Antibody Fv design against a YgaB-like protein

A lone tyrosine is the only aromatic residue in this site, a helical surface of charged and aliphatic side chains on a YgaB-like protein from Bacillaceae. All structures and binding effects here are model predictions, and experiments might show something different.

Target sequence: MDKFNELVSTQMQTMEKLLYLQSELERCQEIEKQLDALKQSAELEDLRMEIDRKKLDLKEIHQMFEKQTEEVIHTYQQLAVSYR

Starting design: VH: EVQLQESGPSLVKPSQTLSLTCSVTGDSDLKKAGSWIRKFPGNKLEYMGYINDKDGAKYHPSLKSRISITRDTSKNQHYLQLSSVTTEDTATYYCANRGLQYWGEGTLVTVSA VL: DIVLTQSPATLSVTPGDSVSLSCRASQSVGLELHWYQQKSHESPRLLIKYGDLLMSGIPSRFSGSGSGTDFTLSINSVETEDFGMYFCQQNRRRLLTFGGGTKLEIK

The two are predicted to dock like this:
């Protein structure tokens, strides 16, 4: 039970970072639209590199979340067997 | 399991070009994007730059005039070239993925006459 | 450029002590502050991402806190394997940068 609660807590921390990154990516993409419309090409290049990095970070954290989800499910299944 | 390994000369003369190769093995889904970092004597780390999976590169401003990071996706390699080196470029050079979770072992490069 | 200032530069402790390492950013990095450990003759090892997210395989005695400009890495009951260099790293804006490091050494 303590292990299961720790796994769920860790999974929730990872979800918080996913939501943070998604929000930051959306903000950057909105700024990208504004810079593109204003023809600010130097700032646009830097921002596009930042967007690319945030997409990579989001993918990495999503993969971490998937692995944690599998671990939570396996631990829950072990508890269910114990209650039979 | 991802492994990165730096290779290249350990001794370079002043004014020459330092050329290093990073070879990536194991899980191939890293998109051949990568980073270079160096650690100076005295334990100071400097992020030198990166290359993304679209050949976009970004460099430390102090190095911008003499650094080039390139890649060859068919070989799972990316490369560092640093021109016009001085003794101040003596450092341990690391390659890493862009997320800086996977690092090579590092290679000491000494710049000396 | 965002400057990361780590303090103290050196921290001498006895195994079993609890310690805190500080990282201060010259401008806000939001949650995008990460912690690395580097032992002698080893490559840096990622401990914590995004201020407080403990990486898989890292002992639970390590924890992180903070946001914006002030971040802390805490080690509860230091073990002999924990001695070495600790670096913070930001990747919120521009090219990423590292702090100057804190050396954790045996007293």
């Amino acid at each position: 039970m303590d292990k299961f609660n720790e796994l769920v807590s860790t999974q929730m921390q990872t979800m918080e970072k996913l939501l943070y990154l998604q929000s930051e990516l959306e903000r950057c993409q909105e700024i990208e639209k504004q810079l593109d419309a204003l023809k600010q090409s130097a700032e646009l290049e830097d921002l596009r590199m930042e967007i690319d990095r945030k997409k990579l970070d989001l993918k990495e954290i999503h993969q971490m979340f998937e692995k944690q989800t599998e671990e939570v499910i396996h631990t829950y299944q072990q508890l269910a067997v114990s209650y039979r | 399991e991802v492994q990165l390994q730096e290779s290249g000369p350990s001794l370079v003369k002043p004014s020459q070009t330092l050329s290093l190769t990073c070879s990536v093995t194991g899980d191939s889904d890293l998109k051949k994007a990568g980073s270079w970092i160096r650690k100076f004597p005295g334990n100071k780390l400097e992020y030198m730059g990166y290359i993304n999976d679209k050949d976009g590169a970004k460099y430390h401003p102090s190095l911008k005039s003499r650094i080039s990071i390139t890649r060859d996706t068919s070989k799972n390699q990316h490369y560092l070239q640093l021109s016009s080196v001085t003794t101040e470029d003596t450092a341990t050079y690391y390659c890493a993925n862009r997320g800086l979770q996977y690092w090579g072992e590092g290679t000491l490069v000494t710049v000396s006459a | 450029d965002i400057v990361l200032t780590q303090s103290p530069a050196t921290l001498s402790v006895t195994p079993g002590d609890s310690v805190s390492l500080s990282c201060r950013a010259s401008q806000s990095v939001g949650l995008e502050l990460h912690w690395y450990q580097q032992k002698s003759h080893e490559s840096p090892r990622l401990l914590i991402k995004y201020g407080d997210l403990l990486m898989s395989g890292i002992p639970s005695r390590f924890s992180g806190s903070g946001s914006g400009t002030d971040f802390t890495l805490s080690i509860n009951s230091v073990e002999t394997e924990d001695f070495g260099m600790y670096f913070c790293q930001q990747n919120r804006r521009r090219l990423l940068t590292f702090g100057g490091g804190t050396k954790l050494e045996i007293k």

Numbering is sequential along each chain. Binder residues are marked heavy or light, and unmarked residues belong to the target. Each candidate is built on the current lead, initially the starting design, and compared with it.

1. The substitutions are heavy lysine 58 to arginine, arginine 98 to glycine and glycine 99 to serine. Heavy Lys58 pairs with Asp46, heavy Arg98 pairs with Asp52 and contacts Leu56, and heavy Gly99 grazes Leu56 and Glu60. Predicted to bind more tightly, this candidate becomes the current lead. Heavy Arg58 rests against Met49, and heavy Ser99 and Asn97 hydrogen-bond to Glu60, which may outweigh the lost salt bridges.

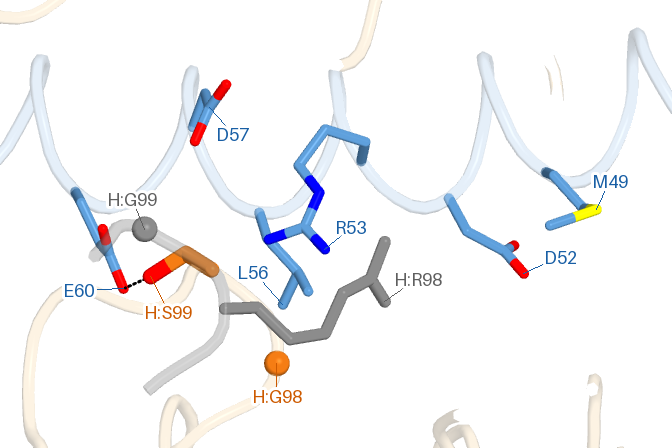
Heavy arginine 98 to glycine and glycine 99 to serine near Asp52, Leu56 and Glu60, with old side chains gray, new ones orange and target residues blue. Each close-up shows one of several predicted models, with close polar atoms joined by dashes; a bond that most other predictions lack is treated as absent in the text.

2. Heavy arginine 58 to tyrosine comes with light leucine 54 to glycine and leucine 96 to threonine. The old residues touch Met49, Met64 and Arg53 respectively, the leucines only faintly. Predicted binding is about the same, so the lead stays. Heavy Tyr58 lies against Glu45 and Met49, suggesting that a ring can replace arginine's long stem.

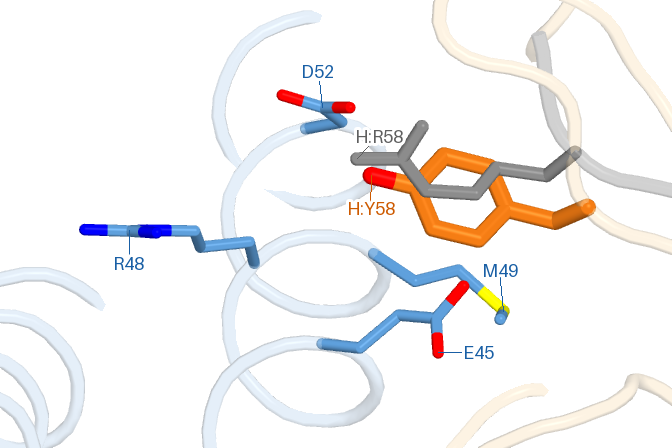
Heavy arginine 58 to tyrosine, with Glu45 and Met49.

3. This candidate changes heavy alanine 33 to isoleucine and glutamine 101 to arginine, plus light leucine 31 to glutamine and glutamate 32 to aspartate. Heavy Ala33 has no steady contact, heavy Gln101 brushes Glu60, light Leu31 meets Tyr20, and light Glu32 pairs with Lys54 near Glu50. It is predicted to bind more tightly and takes the lead. Light Gln31 keeps the Tyr20 contact and hydrogen-bonds to Lys17, while the shorter light Asp32 bonds to Tyr20 and retains Lys54. These polar additions plausibly help, though none is tested alone.

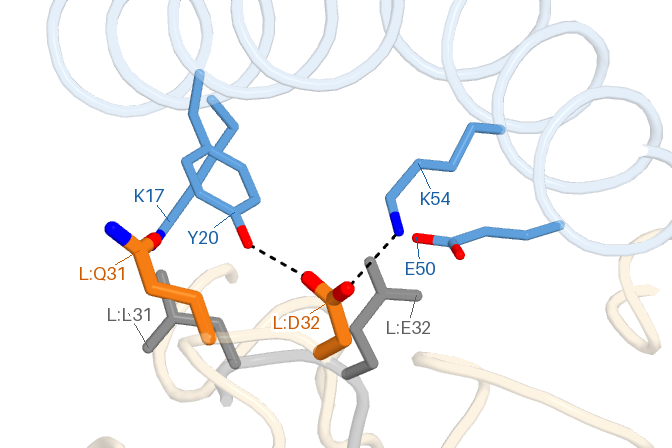
Light glutamate 32 to aspartate and leucine 31 to glutamine, with Lys17, Tyr20 and Lys54.

4. The light chain takes aspartate 32 to tyrosine, aspartate 52 to tyrosine and leucine 95 to tryptophan. Light Asp32 engages Tyr20 and Lys54, light Asp52 pairs with Lys17, and light Leu95 touches Met49. The result is predicted to bind far more weakly and is dropped. Light Tyr32 hydrogen-bonds to Glu24 and Lys54, light Tyr52 finds no steady partner, and light Trp95 stays on Met49. Light Tyr50 also loses Tyr20, so the added bulk may disturb neighboring contacts.

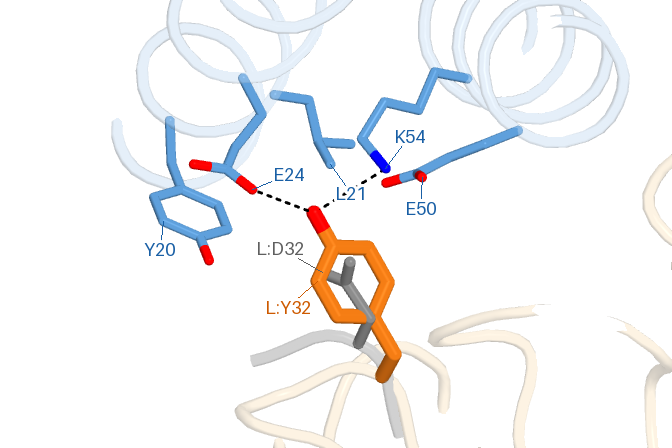
Light aspartate 32 to tyrosine, with Tyr20, Glu24 and Lys54.

5. Heavy leucine 30 to alanine joins light aspartate 52 to arginine, leucine 54 to valine and arginine 92 to lysine. The leucines skim Glu60 and Met64 respectively, light Asp52 pairs with Lys17, and light Arg92 with Glu24. Little changes in predicted binding, and the lead holds. Light Lys92 preserves the Glu24 salt bridge, as its charge allows. Light Arg52 gives up the bridge to Lys17, which appears dispensable.

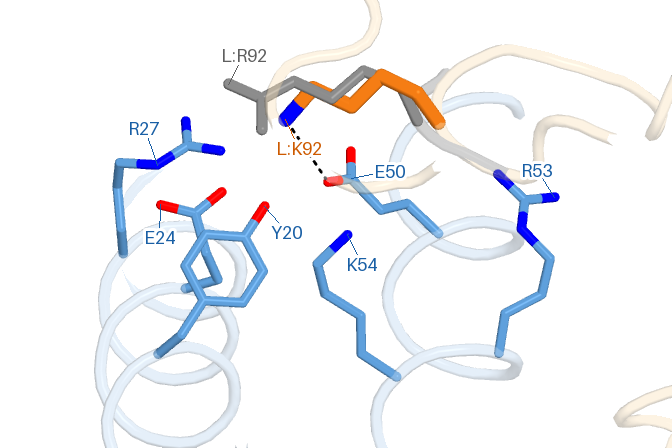
Light arginine 92 to lysine, with Glu24, Arg27 and Lys54.

6. Here the substitutions are heavy leucine 30 to phenylalanine, heavy tyrosine 50 to arginine and light tyrosine 50 to alanine. Heavy Leu30 grazes Glu60, and heavy Tyr50 contacts Met49 and bonds to Asp52. Light Tyr50 nestles among Lys17, Tyr20, Leu21 and Ile61, hydrogen-bonding to Asp57. The candidate is predicted to bind much more weakly and is set aside. Light Ala50 keeps only Lys17, heavy Arg50 only Met49, and heavy Phe30 has no steady contact. Emptying the space that the light tyrosine fills is a likely cost.

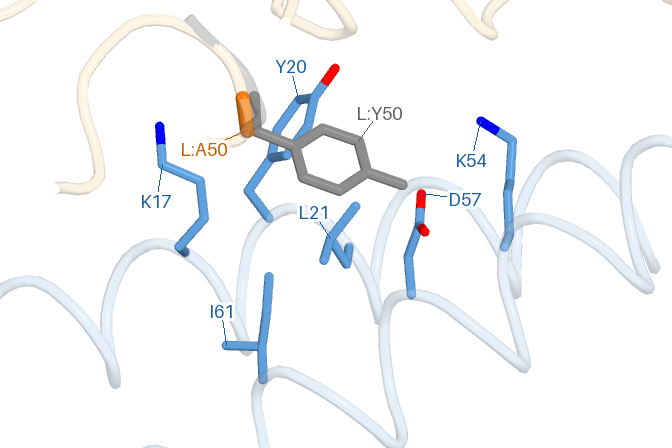
Light tyrosine 50 to alanine, with Lys17, Tyr20, Leu21, Asp57 and Ile61.

7. The light chain receives glutamine 31 to isoleucine, aspartate 52 to glutamate and leucine 54 to methionine. Beforehand, light Gln31 engages Lys17 and Tyr20, light Asp52 pairs with Lys17, and light Leu54 brushes Met64. With predicted binding essentially level, the lead remains. Light Ile31 leans on Lys17 and Tyr20, perhaps offsetting the lost hydrogen bond. Light Glu52 keeps the salt bridge but approaches the like-charged Glu16.

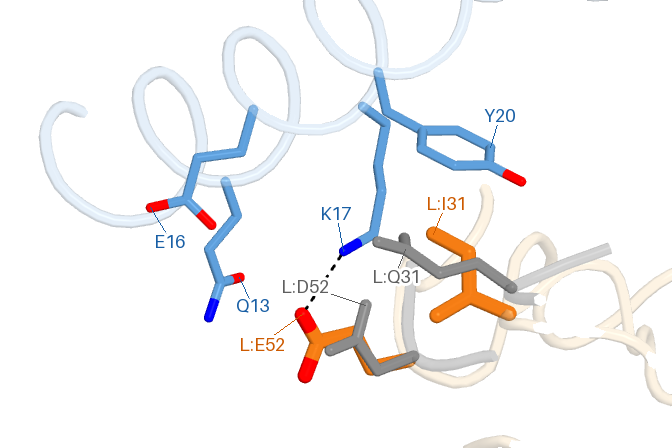
Light glutamine 31 to isoleucine and aspartate 52 to glutamate, with Glu16, Lys17 and Tyr20.

8. Heavy arginine 58 to leucine and arginine 101 to lysine accompany light asparagine 91 to serine. Heavy Arg58 lies along Glu45 and Met49, heavy Arg101 skims Glu60, and light Asn91 hydrogen-bonds to Asp57 and, through a backbone contact, Arg53. This version is predicted to bind about equally well and is not adopted. Heavy Leu58 still covers Met49, a natural nonpolar partner. Light Ser91 loses the asparagine's bonds, which seem to contribute little.

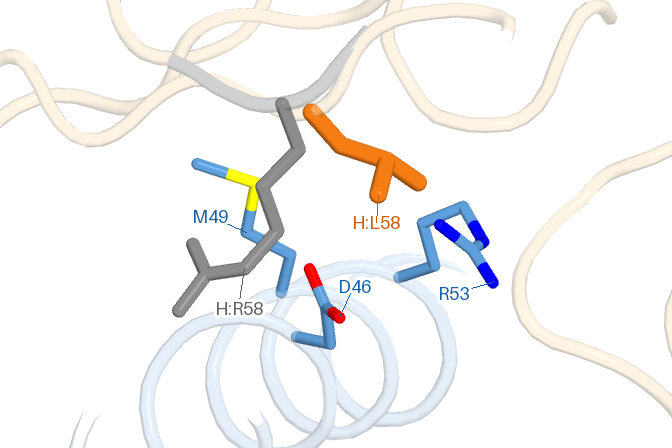
Heavy arginine 58 to leucine near Asp46, Met49 and Arg53, with the old binder superimposed on the new pose.

9. Heavy serine 99 to phenylalanine is combined with light leucine 53 to alanine, arginine 92 to tyrosine and leucine 96 to proline. Heavy Ser99 engages Leu56 and Glu60, and light Leu53 spans Thr14, Lys17, Ile61 and Met64. Light Arg92 pairs with Glu24, and light Leu96 touches Arg53. The design is predicted to bind far more weakly, leaving the lead in place. Heavy Phe99 meets Asp57, light Ala53 retains only Lys17, light Tyr92 forms no salt bridge, and light Pro96 loses contact. Any of these could contribute.

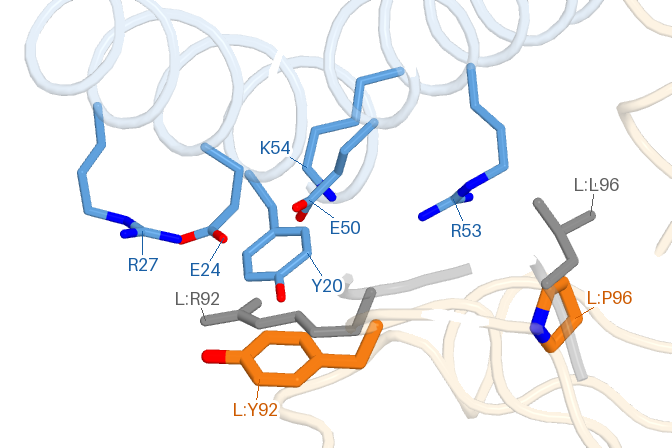
Light arginine 92 to tyrosine and leucine 96 to proline, with Glu24, Glu50 and Arg53.

10. This candidate carries heavy isoleucine 33 to glycine with light glutamine 31 to phenylalanine, aspartate 32 to tyrosine and arginine 92 to tyrosine. Heavy Ile33 has no steady partner, while the light residues hold Lys17, Tyr20, Lys54 and Glu24 between them. It is predicted to bind much more weakly and is discarded. Light Phe31 and Tyr32 reach Leu21, and the latter bonds to Glu24, but light Tyr92 makes only glancing contact. The rings apparently cannot replace the polar network.

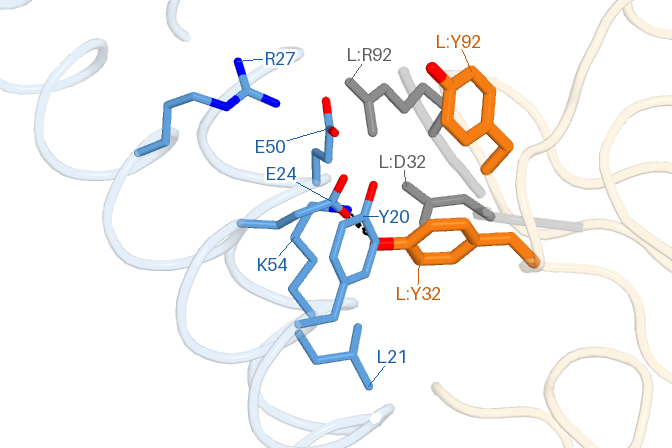
Light aspartate 32 to tyrosine and arginine 92 to tyrosine, with Tyr20, Leu21, Glu24 and Lys54.

11. Heavy arginine 58 to proline and glycine 98 to alanine come with light aspartate 32 to tyrosine. Heavy Arg58 contacts Glu45 and Met49, heavy Gly98 grazes Leu56, and light Asp32 engages Tyr20 and Lys54. The combination is predicted to bind more weakly and is not kept. Heavy Pro58 retains Met49, and light Tyr32 bonds to Glu24 and Lys54. As in candidates 4 and 10, light Tyr50 loses Tyr20, hinting that a ring at light 32 crowds this region.

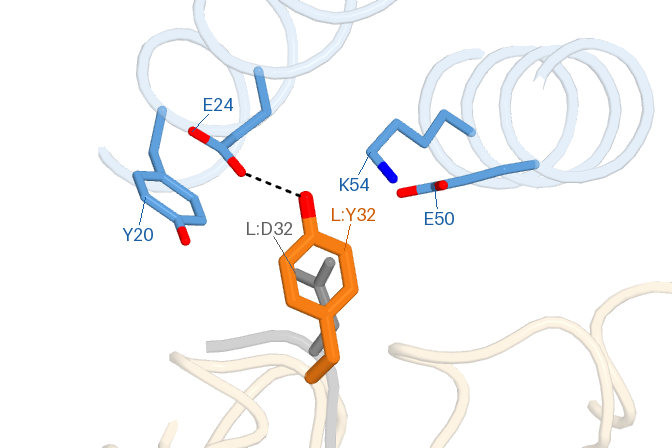
Light aspartate 32 to tyrosine, with Tyr20, Glu24, Glu50 and Lys54.

12. The substitutions are heavy glycine 98 to serine, light aspartate 32 to glutamate and light tyrosine 50 to lysine. Heavy Gly98 brushes Leu56, light Asp32 holds Tyr20 and Lys54, and light Tyr50 sits between Lys17, Tyr20, Leu21, Asp57 and Ile61. The lead stays, as the candidate is predicted to bind far more weakly. Light Lys50 forms a salt bridge with Asp57 but abandons Tyr20 and Leu21, probably being too slender to replace a ring. Light Glu32 loses its partners and sits near the like-charged Asp57.

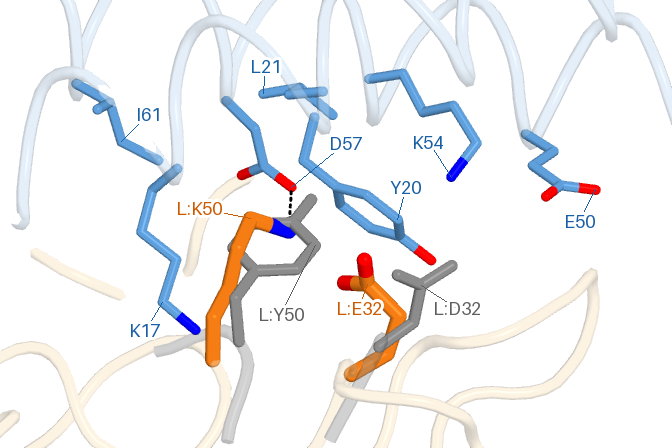
Light tyrosine 50 to lysine and aspartate 32 to glutamate, with Tyr20, Leu21, Lys54 and Asp57.

13. Heavy aspartate 29 to glutamate and isoleucine 33 to phenylalanine join light asparagine 91 to phenylalanine. Heavy Asp29 pairs with Lys59, heavy Ile33 lacks steady contact, and light Asn91 bonds to Arg53 and Asp57. Predicted binding is comparable, and the lead is unchanged. Heavy Glu29 keeps the salt bridge, heavy Phe33 reaches Asp52 and Leu56, and light Phe91 lies against Met49, Glu50 and Arg53. The extra contact may simply balance the lost hydrogen bonds.

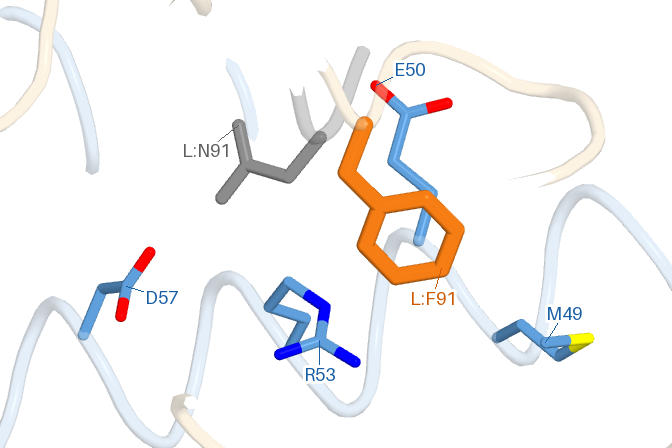
Light asparagine 91 to phenylalanine, with Met49, Glu50, Arg53 and Asp57.

14. Heavy arginine 58 to threonine accompanies light aspartate 32 to leucine and tyrosine 50 to phenylalanine. Heavy Arg58 touches Glu45 and Met49, light Asp32 engages Tyr20 and Lys54, and light Tyr50 bonds to Asp57 from its niche beside Tyr20. Predicted to bind more weakly, the candidate is dropped. Heavy Thr58 keeps Met49, light Leu32 rests on Tyr20, and light Phe50 retains only Lys17 and Ile61. Both light substitutions remove hydrogen-bonding groups, which may explain the decline.

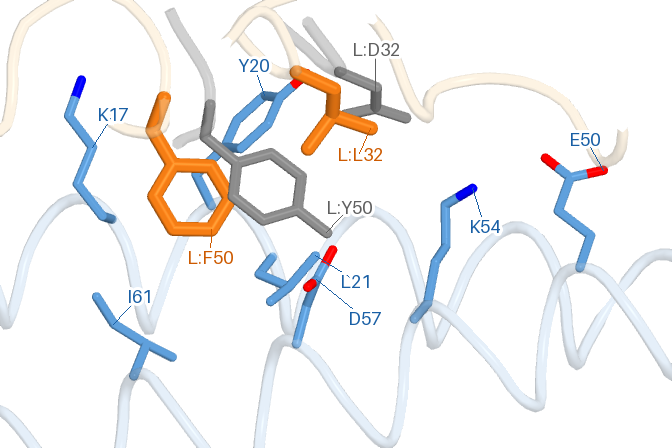
Light tyrosine 50 to phenylalanine and aspartate 32 to leucine, with Lys17, Tyr20, Asp57 and Ile61.

15. The light chain takes leucine 53 to isoleucine, asparagine 91 to isoleucine and leucine 96 to methionine. Light Leu53 covers Thr14, Lys17, Ile61 and Met64, light Asn91 bonds to Arg53 and Asp57, and light Leu96 meets Arg53. No clear change in binding is predicted, so the lead stands. Light Ile53 contacts Gln13, Lys17 and Met64, and light Met96 keeps Arg53, suggesting that similar nonpolar side chains suffice. Light Ile91 only skims the asparagine's former partners.

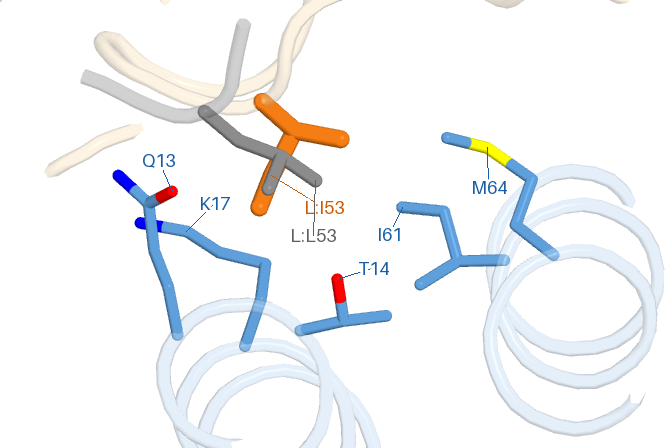
Light leucine 53 to isoleucine, with Gln13, Lys17, Ile61 and Met64.

16. Heavy glycine 56 to lysine comes with light aspartate 52 to asparagine and leucine 96 to tyrosine. Heavy Gly56 has no steady contact, light Asp52 pairs with Lys17, and light Leu96 lies against Arg53. This design is predicted to bind more tightly and becomes the current lead. Heavy Lys56 stretches along Met49 to pair with Glu45, and light Asn52 hydrogen-bonds to Lys17. Light Tyr96 both rests against and bonds to Arg53, which heavy Ile33 and Tyr47 now also reach. The new salt bridge and the enclosure of Arg53 are plausible contributors.

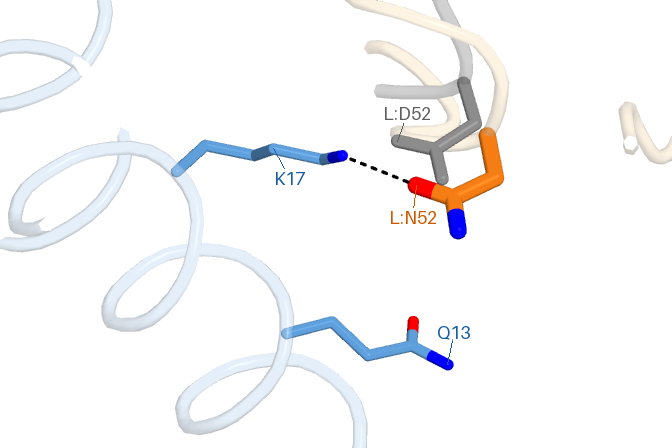
Light aspartate 52 to asparagine, with Gln13 and Lys17.

17. The heavy chain receives leucine 30 to glutamine, lysine 56 to glutamate and serine 99 to tyrosine. Heavy Leu30 touches Lys59, heavy Lys56 engages Glu45 and Met49, and heavy Ser99 meets Leu56 and bonds to Glu60. The candidate is predicted to bind more weakly and is not adopted. Heavy Gln30 and Glu56 have no steady contacts, the latter perhaps repelled by Glu45. Heavy Tyr99 keeps Leu56 but loses the Glu60 bond, and heavy Ile33 and Tyr47 release Arg53.

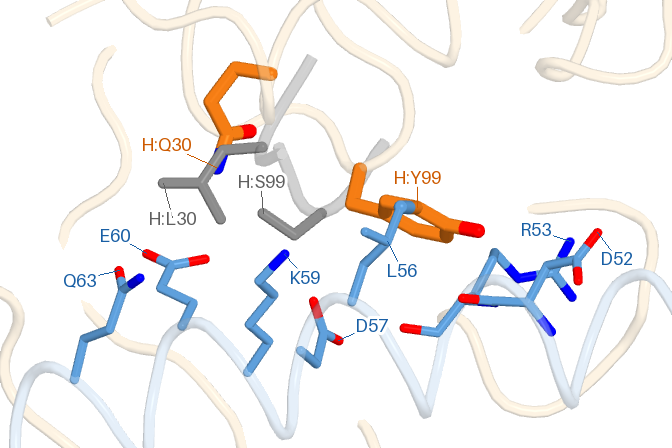
Heavy serine 99 to tyrosine and leucine 30 to glutamine, with Leu56, Lys59 and Glu60.

The best design is candidate 16, which also carries the substitutions of candidates 1 and 3. It is predicted to bind far more tightly than the starting design, with a confidently modelled interface.

Final design: VH: EVQLQESGPSLVKPSQTLSLTCSVTGDSDLKKIGSWIRKFPGNKLEYMGYINDKDKARYHPSLKSRISITRDTSKNQHYLQLSSVTTEDTATYYCANGSLRYWGEGTLVTVSA VL: DIVLTQSPATLSVTPGDSVSLSCRASQSVGQDLHWYQQKSHESPRLLIKYGNLLMSGIPSRFSGSGSGTDFTLSINSVETEDFGMYFCQQNRRRLYTFGGGTKLEIK

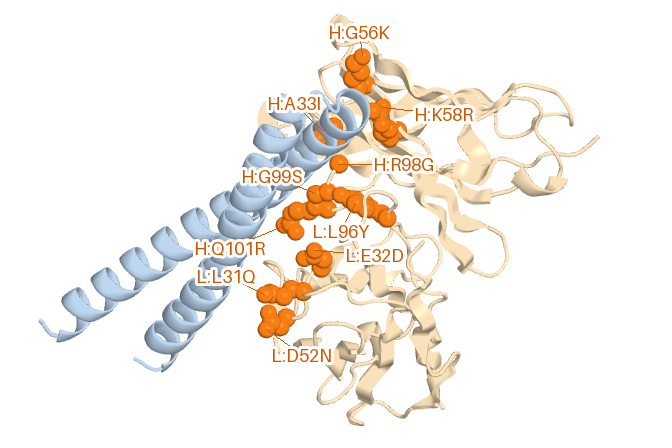
The final complex, with the target pale blue, the binder pale orange and side chains that differ from the start as orange spheres.

Around Tyr20, the predictions favor tyrosine at light 50, filling the space by Lys17, Leu21 and Ile61 while bonding to Asp57. They also favor a short aspartate at light 32, a leucine-sized side chain at light 53 against Met64, and a positive charge at light 92 for Glu24. Along the other helix, they favor lysine at heavy 56 for Glu45, tyrosine at light 96 for Arg53, and a small serine at heavy 99 for Glu60. Heavy 58 accepts arginine, tyrosine or leucine over Met49, and light 54 and 91 tolerate varied side chains.

The predictions disfavor replacing light Tyr50, putting rings at light 32, light 92 or heavy 99, and placing an acid at heavy 56. Because substitutions always come in groups, each preference is an inference from combined changes.